# A nanobody against a Campylobacterales HMA domain-containing protein

The starting design is a 113-residue nanobody (VHH) that sits across a helix and a neighbouring strand of its target, an HMA domain-containing protein from Campylobacterales. Every structure and outcome here comes from a prediction model, with no binding measured.

Target: MIEAHDLERLSRYFTPIHHVPGRIRLRVDPAIQKESTETSLLDVESFIDKIPGIKSLKINKLVASLTIEYDKAIFPFSLWEDLLGRKNLEEVAARIDTLTKEIRARG

Starting nanobody: QVQLVESGGGLVQPGRSLRLSCAASGYDISGASVAWYRQAPGKQRELVASIGALGSTEYADSVKGRFTISRDNGKNTVYLQMNSLKPEDTAVYYCNVPRIGYWGQGTQVTVSS

A model of the two together, with the target as the first chain:
């Protein structure tokens, strides 16, 4: 289970550069590398792993960016916008929990 | 259809090495955490090693310094290099991608004189 305050804290490491339905590019805050890296890095990695519908995630370490292609039928554009804009995070968290349970039930 | 296929297991003498592969098809695992688990007969499945989306690695204490997890995103594959193998490493080894909840079928590793 993920909570809205976790989404608020962890989403702050990511800034949208460009977002169209099905594809988003994010800048990653370099502070993720400078803190207690294993704890902070593990928290951010766990956050990324909980977002349903990610089809691919490509990392460009030189410019600290991520490019994500996603299934907009699973995790639509508006949920991405709410997540990264830190809006309606209780609803975003509830939707993530619901979708994660559906994925787990398949396996 | 998503599939994870483990390979590289076998029967080896103590002190030898094996490299396990987990090849994914139907899903791009390059930005996903991947974990290796093992299960010996009569025991619970235990975490052996994991590699995170951003490159962090974790290892069970029993394998630290002997096993190395790595990935080749160009081949959509994760590896477990197992050096200095011991009889207690005998188990079925499974790979898992937590984001999508998929497990491989497993590959048997047997370390015996």
């Amino acid at each position: 289970m993920i909570e809205a305050h976790d989404l608020e804290r962890l989403s702050r490491y990511f800034t949208p550069i460009h977002h169209v339905p099905g594809r988003i590019r994010l800048r990653v805050d370099p502070a993720i590398q400078k803190e207690s890296t294993e704890t902070s890095l593990l928290d951010v990695e766990s956050f990324i792993d909980k977002i349903p519908g990610i089809k691919s995630l490509k990392i460009n370490k030189l410019v600290a960016s991520l490019t994500i292609e996603y299934d907009k039928a699973i995790f639509p554009f508006s949920l991405w916008e709410d997540l990264l804009g830190r809006k309606n995070l209780e609803e975003v968290a509830a939707r993530i929990d619901t979708l994660t349970k559906e994925i787990r039930a398949r396996g | 259809q998503v599939q994870l296929v483990e390979s590289g297991g076998g029967l080896v003498q103590p002190g030898r090495s094996l490299r396990l592969s987990c090849a994914a098809s139907g899903y791009d695992i390059s930005g996903a955490s991947v974990a290796w688990y093992r299960q010996a007969p009569g025991k619970q499945r235990e975490l052996v090693a994991s590699i995170g989306a951003l490159g962090s690695t974790e290892y069970a204490d029993s394998v630290k310094g002997r096993f190395t997890i790595s990935r080749d995103n160009g081949k959509n594959t994760v590896y477990l290099q197992m050096n200095s193998l011991k009889p207690e490493d005998t188990a079925v080894y499974y790979c898992n991608v937590p984001r999508i909840g998929y497990w491989g079928q497993g590959t048997q590793v047997t370390v015996s004189s």

Numbering runs sequentially along each chain, without an antibody scheme. CDR1 lies along the strand, where the binder's Asp28 forms a salt bridge with target Lys58. In CDR2, Leu54 rests against target Leu41, Glu45, Ile48 and Ile59, while the backbone of binder residues 54–56 hydrogen-bonds to Glu45. The binder's Ser33 and Arg99 both engage target Asp49.

Each step applies one or more mutations to the template, meaning the best design so far, and is judged against it.

## CDR3 beside the target's helix and loop

Step 1, R99I, is predicted to be strongly deleterious. The binder's Arg99 lies against target Asp49 and Ile54 and forms a salt bridge with the aspartate. With isoleucine, the model cannot place the nanobody reliably, plausibly because a short, uncharged side chain cannot pair with that carboxylate.

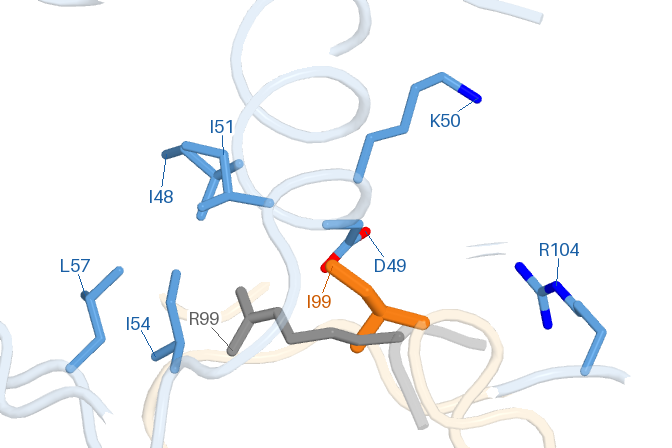
R99I near target Asp49 and Ile54, with the old side chain gray, the new one orange and target residues blue. Only one of the repeated predictions is pictured each time, with dashes for its possible hydrogen bonds; the text goes by what most predictions agree on, which may be fewer bonds.

With I100Y in step 2, the modelled interface improves greatly. The binder's Ile100 only grazes target Ile103, whereas tyrosine packs against Pro52 and Ile103 and hydrogen-bonds to the Gly53 backbone. Binder Arg99 also gains hydrogen bonds to target Arg104 and the backbone of Asp49 and Ile51. A better-seated CDR3 seems to outweigh the losses in CDR1, where Tyr27 gives up a hydrogen bond to target Ile54 and Asp28 its salt bridge. This variant becomes the template.

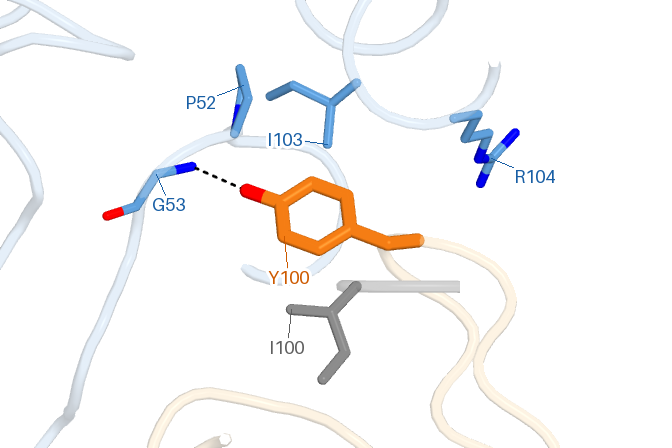
I100Y with target Pro52, Gly53, Ile103 and Arg104.

## CDR2 and CDR1 around target Glu45 and Asp49

Step 3, L54H, is predicted to bind far worse. In the template, the binder's Leu54 sits among target Leu41, Glu45, Leu57 and Ile59, a mostly nonpolar patch. Histidine yields no dependable pose, perhaps because its polar ring nitrogens are poorly accommodated there.

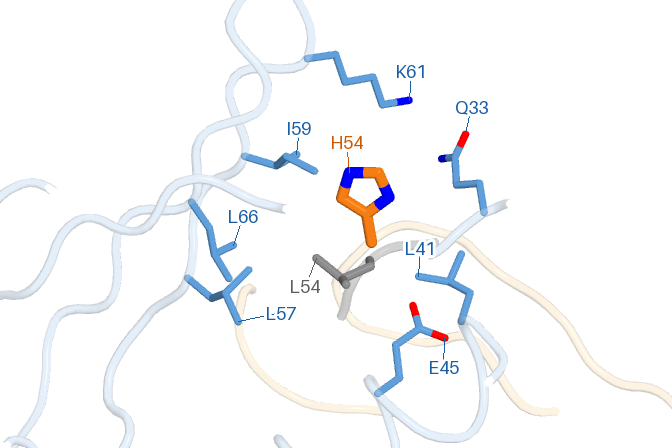
L54H among target Leu41, Glu45, Leu57 and Ile59.

S33A, in step 4, makes predicted binding weaker. The binder's Ser33 hydrogen-bonds to target Asp49 through both side chain and backbone, while alanine hardly reaches it. Binder Ser56 and Glu58 also lose contact with target Leu42. The hydroxyl probably helps hold the nanobody against this helix.

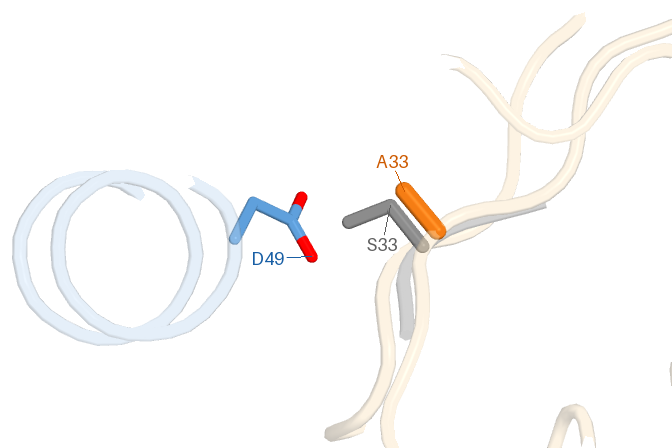
S33A beside target Asp49.

Step 5 combines S30T/G52Y, and the modelled interface deteriorates sharply. The binder's Ser30 only brushes target Ser56 and Leu57, and its Gly52 is just within reach of target Glu45. The double mutant has no convincing placement. A tyrosine could crowd the helix, but this step cannot separate the two mutations.

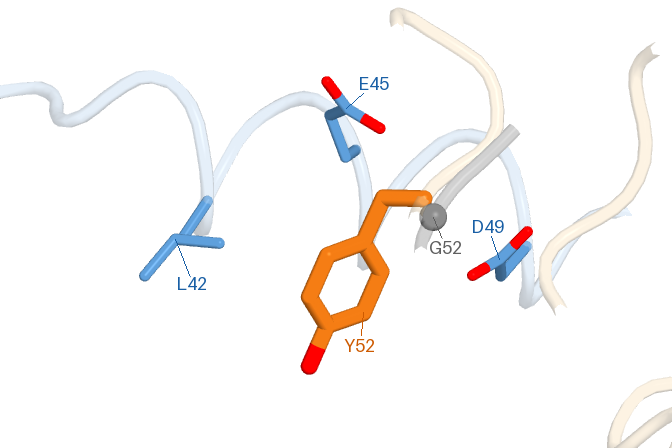
G52Y, from S30T/G52Y, near target Leu42, Glu45 and Asp49.

In step 6, L54Q is predicted to be highly deleterious. The leucine's packing against target Leu41, Leu57 and Ile59 gives way to an uncertain pose. As with histidine, the likely cost is burying a polar group among hydrocarbon side chains.

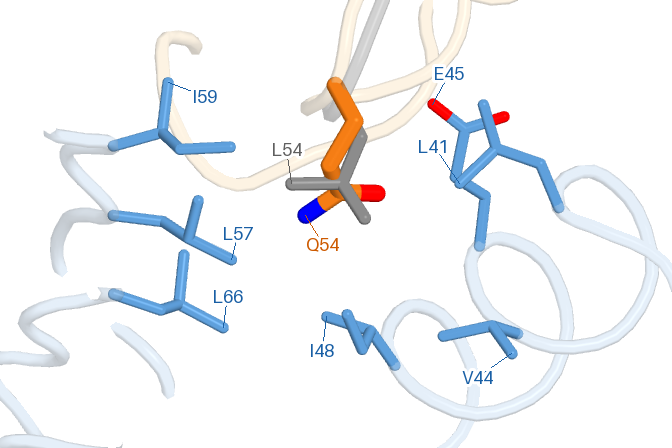
L54Q with target Leu41, Ile48, Leu57 and Ile59.

Step 7 tests G52L alone, and predicted binding is much weaker, with no settled binding mode. The binder's Gly52 contributes little direct contact with target Glu45, so its value may lie in leaving room or in permitting the backbone shape of CDR2.

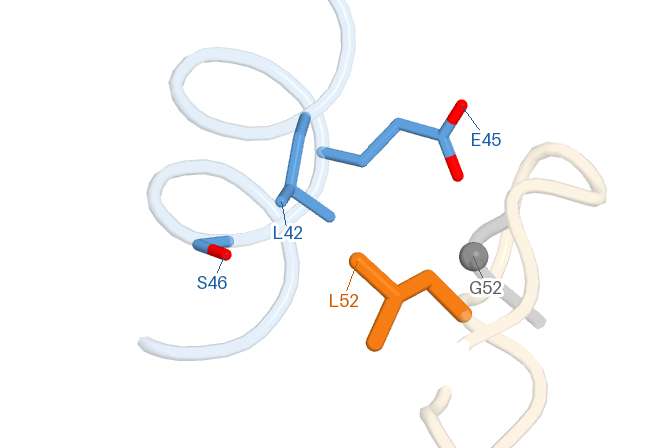
G52L beside target Leu42, Glu45 and Ser46.

## The CDR3 contacts and the CDR1 edge

Y100F, in step 8, is predicted to bind far worse. Phenylalanine keeps the ring that lies against target Pro52 and Ile103, but lacks the hydroxyl that can bond to the Gly53 backbone. The model no longer finds a trustworthy pose, which suggests that the hydroxyl matters in this template.

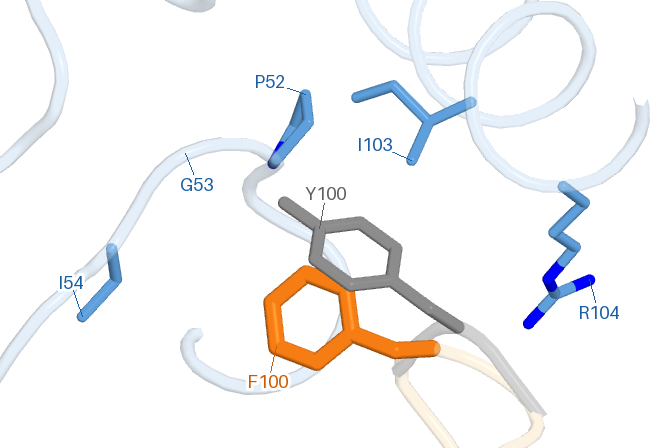
Y100F near target Pro52, Gly53 and Ile103.

The modelled interface deteriorates badly with S30G/R99N in step 9, leaving the placement unresolved. The binder's Ser30 makes only light contact, while its Arg99 forms the salt bridge to target Asp49 and hydrogen-bonds to the backbone of Ile48, Asp49 and Ile51. Asparagine lacks both the charge and the reach. That fits the R99I result, although S30G may contribute.

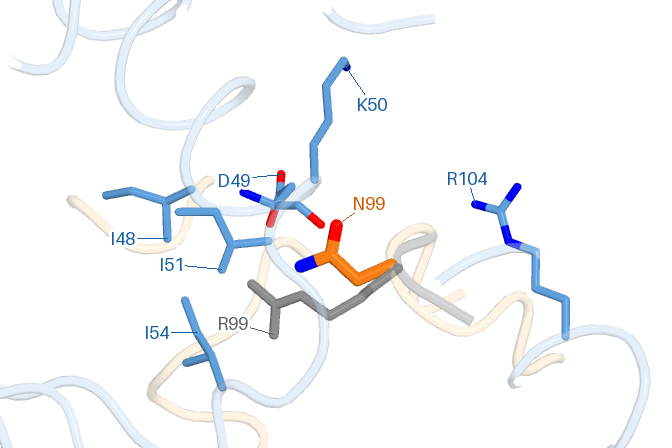
R99N, from S30G/R99N, with target Ile48, Asp49 and Ile51.

Step 10, Y100N, is predicted to be strongly deleterious and gives no reliable pose. Asparagine can donate a hydrogen bond, but is probably too short to cover target Pro52 and Ile103 while reaching Gly53. Taken with Y100F, this suggests that the position needs both the ring and its polar tip.

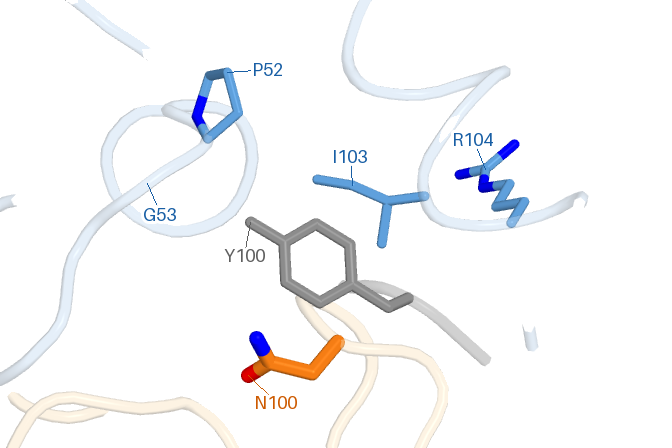
Y100N with target Pro52, Gly53 and Ile103.

## The CDR2 turn

A53W, in step 11, is predicted to bind worse. The binder's Ala53 makes only glancing contact with target Glu45 and Leu57. Tryptophan packs against both, reaches Ile48, Ile59 and Leu66, and hydrogen-bonds to Glu45 and Asp49.

However, the pose shifts. Binder Leu54 picks up target Val44, and Tyr100 bonds to the backbone of target Lys55. Meanwhile, binder Ser33 loses its backbone hydrogen bond to target Asp49, and Pro98 and Arg99 lose theirs to target Arg104. The local gains apparently do not repay the disruption elsewhere.

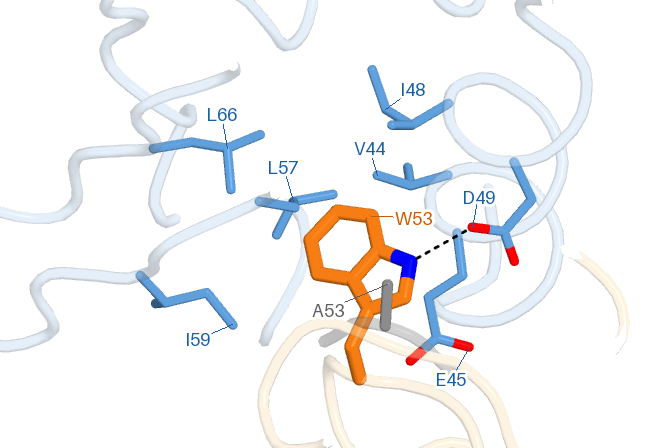
A53W among target Glu45, Ile48, Asp49, Leu57, Ile59 and Leu66.

With G55P in step 12, predicted binding is far weaker and the pose becomes uncertain. The binder's Gly55 makes a backbone hydrogen bond to target Glu45. Proline has no backbone NH to donate and also restricts the turn, either of which could account for the result.

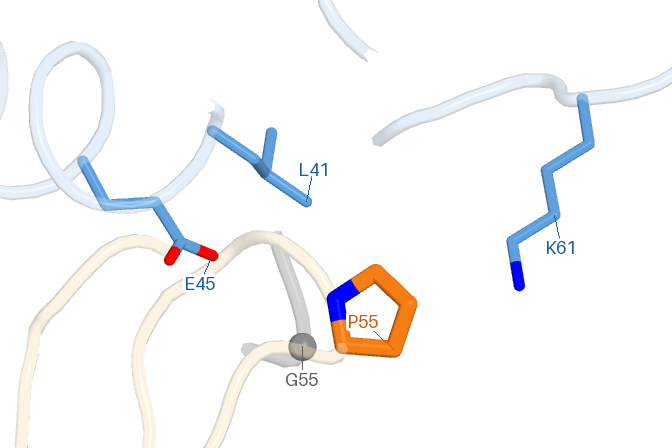
G55P near target Leu41, Glu45 and Lys61.

Step 13, L54D, is predicted to be severely deleterious, and the model cannot settle on a complex. Aspartate would replace the leucine's nonpolar packing with a negative charge close to target Glu45, probably adding repulsion to the cost of burial.

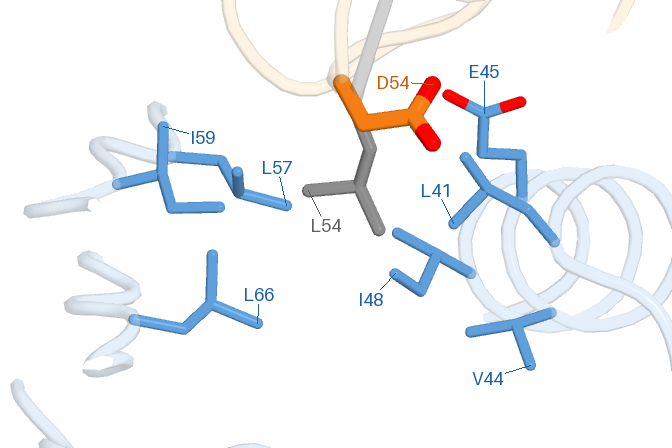
L54D with target Leu41, Glu45, Leu57 and Ile59.

For G52N in step 14, the modelled interface again deteriorates sharply, with no credible pose. Polar asparagine does as poorly as leucine in this spot beside target Glu45. The difficulty therefore seems to be the added side chain itself, whatever its polarity.

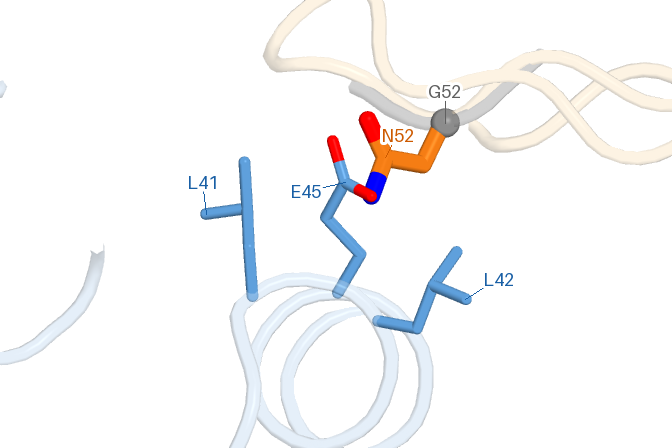
G52N beside target Leu41, Leu42 and Glu45.

## The target's nonpolar patch, C-terminal end and strand

Step 15, L54F/Y102W, is predicted to bind better. The binder's Phe54 keeps the backbone hydrogen bond to target Glu45 and the packing against Glu45, Leu57 and Ile59. It lets go of Leu41 but reaches Val44, Ile48 and Leu66. Binder Tyr102 has no consistent target contact, whereas tryptophan lies against target Ile103 and Gly107 and hydrogen-bonds to the Arg104 backbone.

Elsewhere, framework Val2 gains packing and a backbone hydrogen bond with target Arg106, and binder Tyr27 bonds to the backbone of target Gly53. Binder Ser56 and Glu58 leave target Leu42, and Pro98 loses its bond to target Arg104. Both larger rings plausibly cover more nonpolar surface, but neither mutation is tested alone, so the credit belongs to the pair. Both are carried into the template.

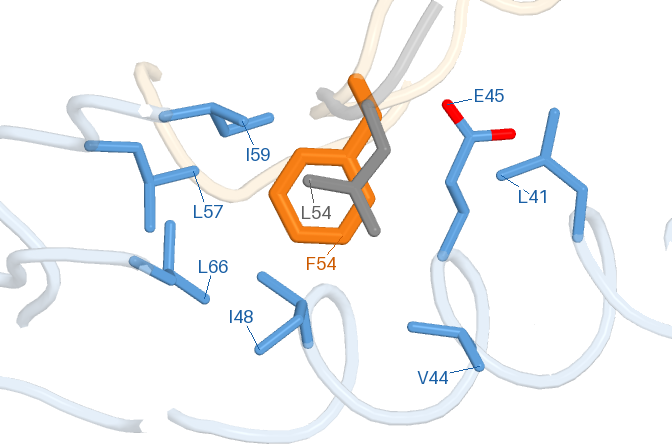
L54F, from L54F/Y102W, among target Val44, Ile48, Leu57, Ile59 and Leu66.

In step 16, A53R makes predicted binding much weaker, and no firm pose emerges. The binder's Ala53 sits lightly against target Glu45, Ile48 and Leu57. Arginine might seem a good partner for the glutamate, but this result and A53W together suggest that bulk here is hard to fit without disturbing the interface.

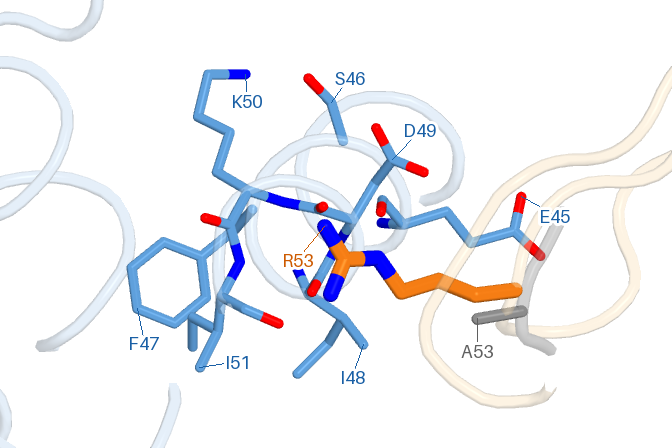
A53R near target Glu45, Ile48 and Asp49.

D28Y, in step 17, is predicted to be beneficial and is kept. The binder's Asp28, whose salt bridge to target Lys58 disappeared in step 2, now simply rests on target Lys55, and tyrosine does the same. Binder Phe54 also gains contact with target Leu41. A ring may cover the lysine's hydrocarbon stem better, but the contacts do not clearly explain the gain.

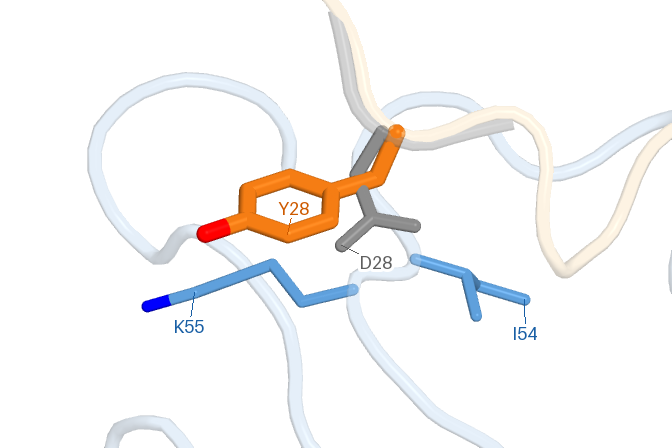
D28Y beside target Ile54 and Lys55.

## The assembled interface

The best design overall carries D28Y/L54F/I100Y/Y102W. It is predicted to bind far better than the starting nanobody, and the model is confident of its interface.

Final nanobody: QVQLVESGGGLVQPGRSLRLSCAASGYYISGASVAWYRQAPGKQRELVASIGAFGSTEYADSVKGRFTISRDNGKNTVYLQMNSLKPEDTAVYYCNVPRYGWWGQGTQVTVSS

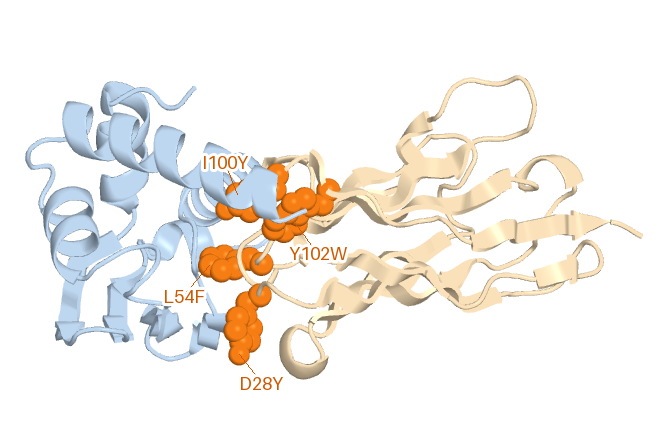
The final complex, with the target pale blue, the binder pale orange and side chains that differ from the start as orange spheres.

## What this target wants from a binder

The predictions favor a nonpolar side chain at binder position 54, facing the patch formed by target Leu41, Val44, Ile48, Leu57, Ile59 and Leu66. Leucine fits, and phenylalanine is favored in combination with Trp102, which covers the target's C-terminal end. Around position 54, they favor a compact turn of Gly52, Ala53 and Gly55 that leaves the CDR2 backbone and Ser56 free to bond to target Glu45.

Target Asp49 is best served by the binder's Ser33 and Arg99. Position 100 favors tyrosine over isoleucine, phenylalanine or asparagine, although its contacts shift: in the final model it packs against target Thr100, Ile103 and Arg104, and binder Tyr27 supplies the hydrogen bond to target Gly53. At position 28, tyrosine is favored over aspartate against target Lys55.

The predictions argue against polar or charged residues at binder position 54, added bulk at 52 or 53, proline at 55, and giving up Ser33, Arg99 or Tyr100. They also discourage extra local contacts that come at the price of displacing the other loops.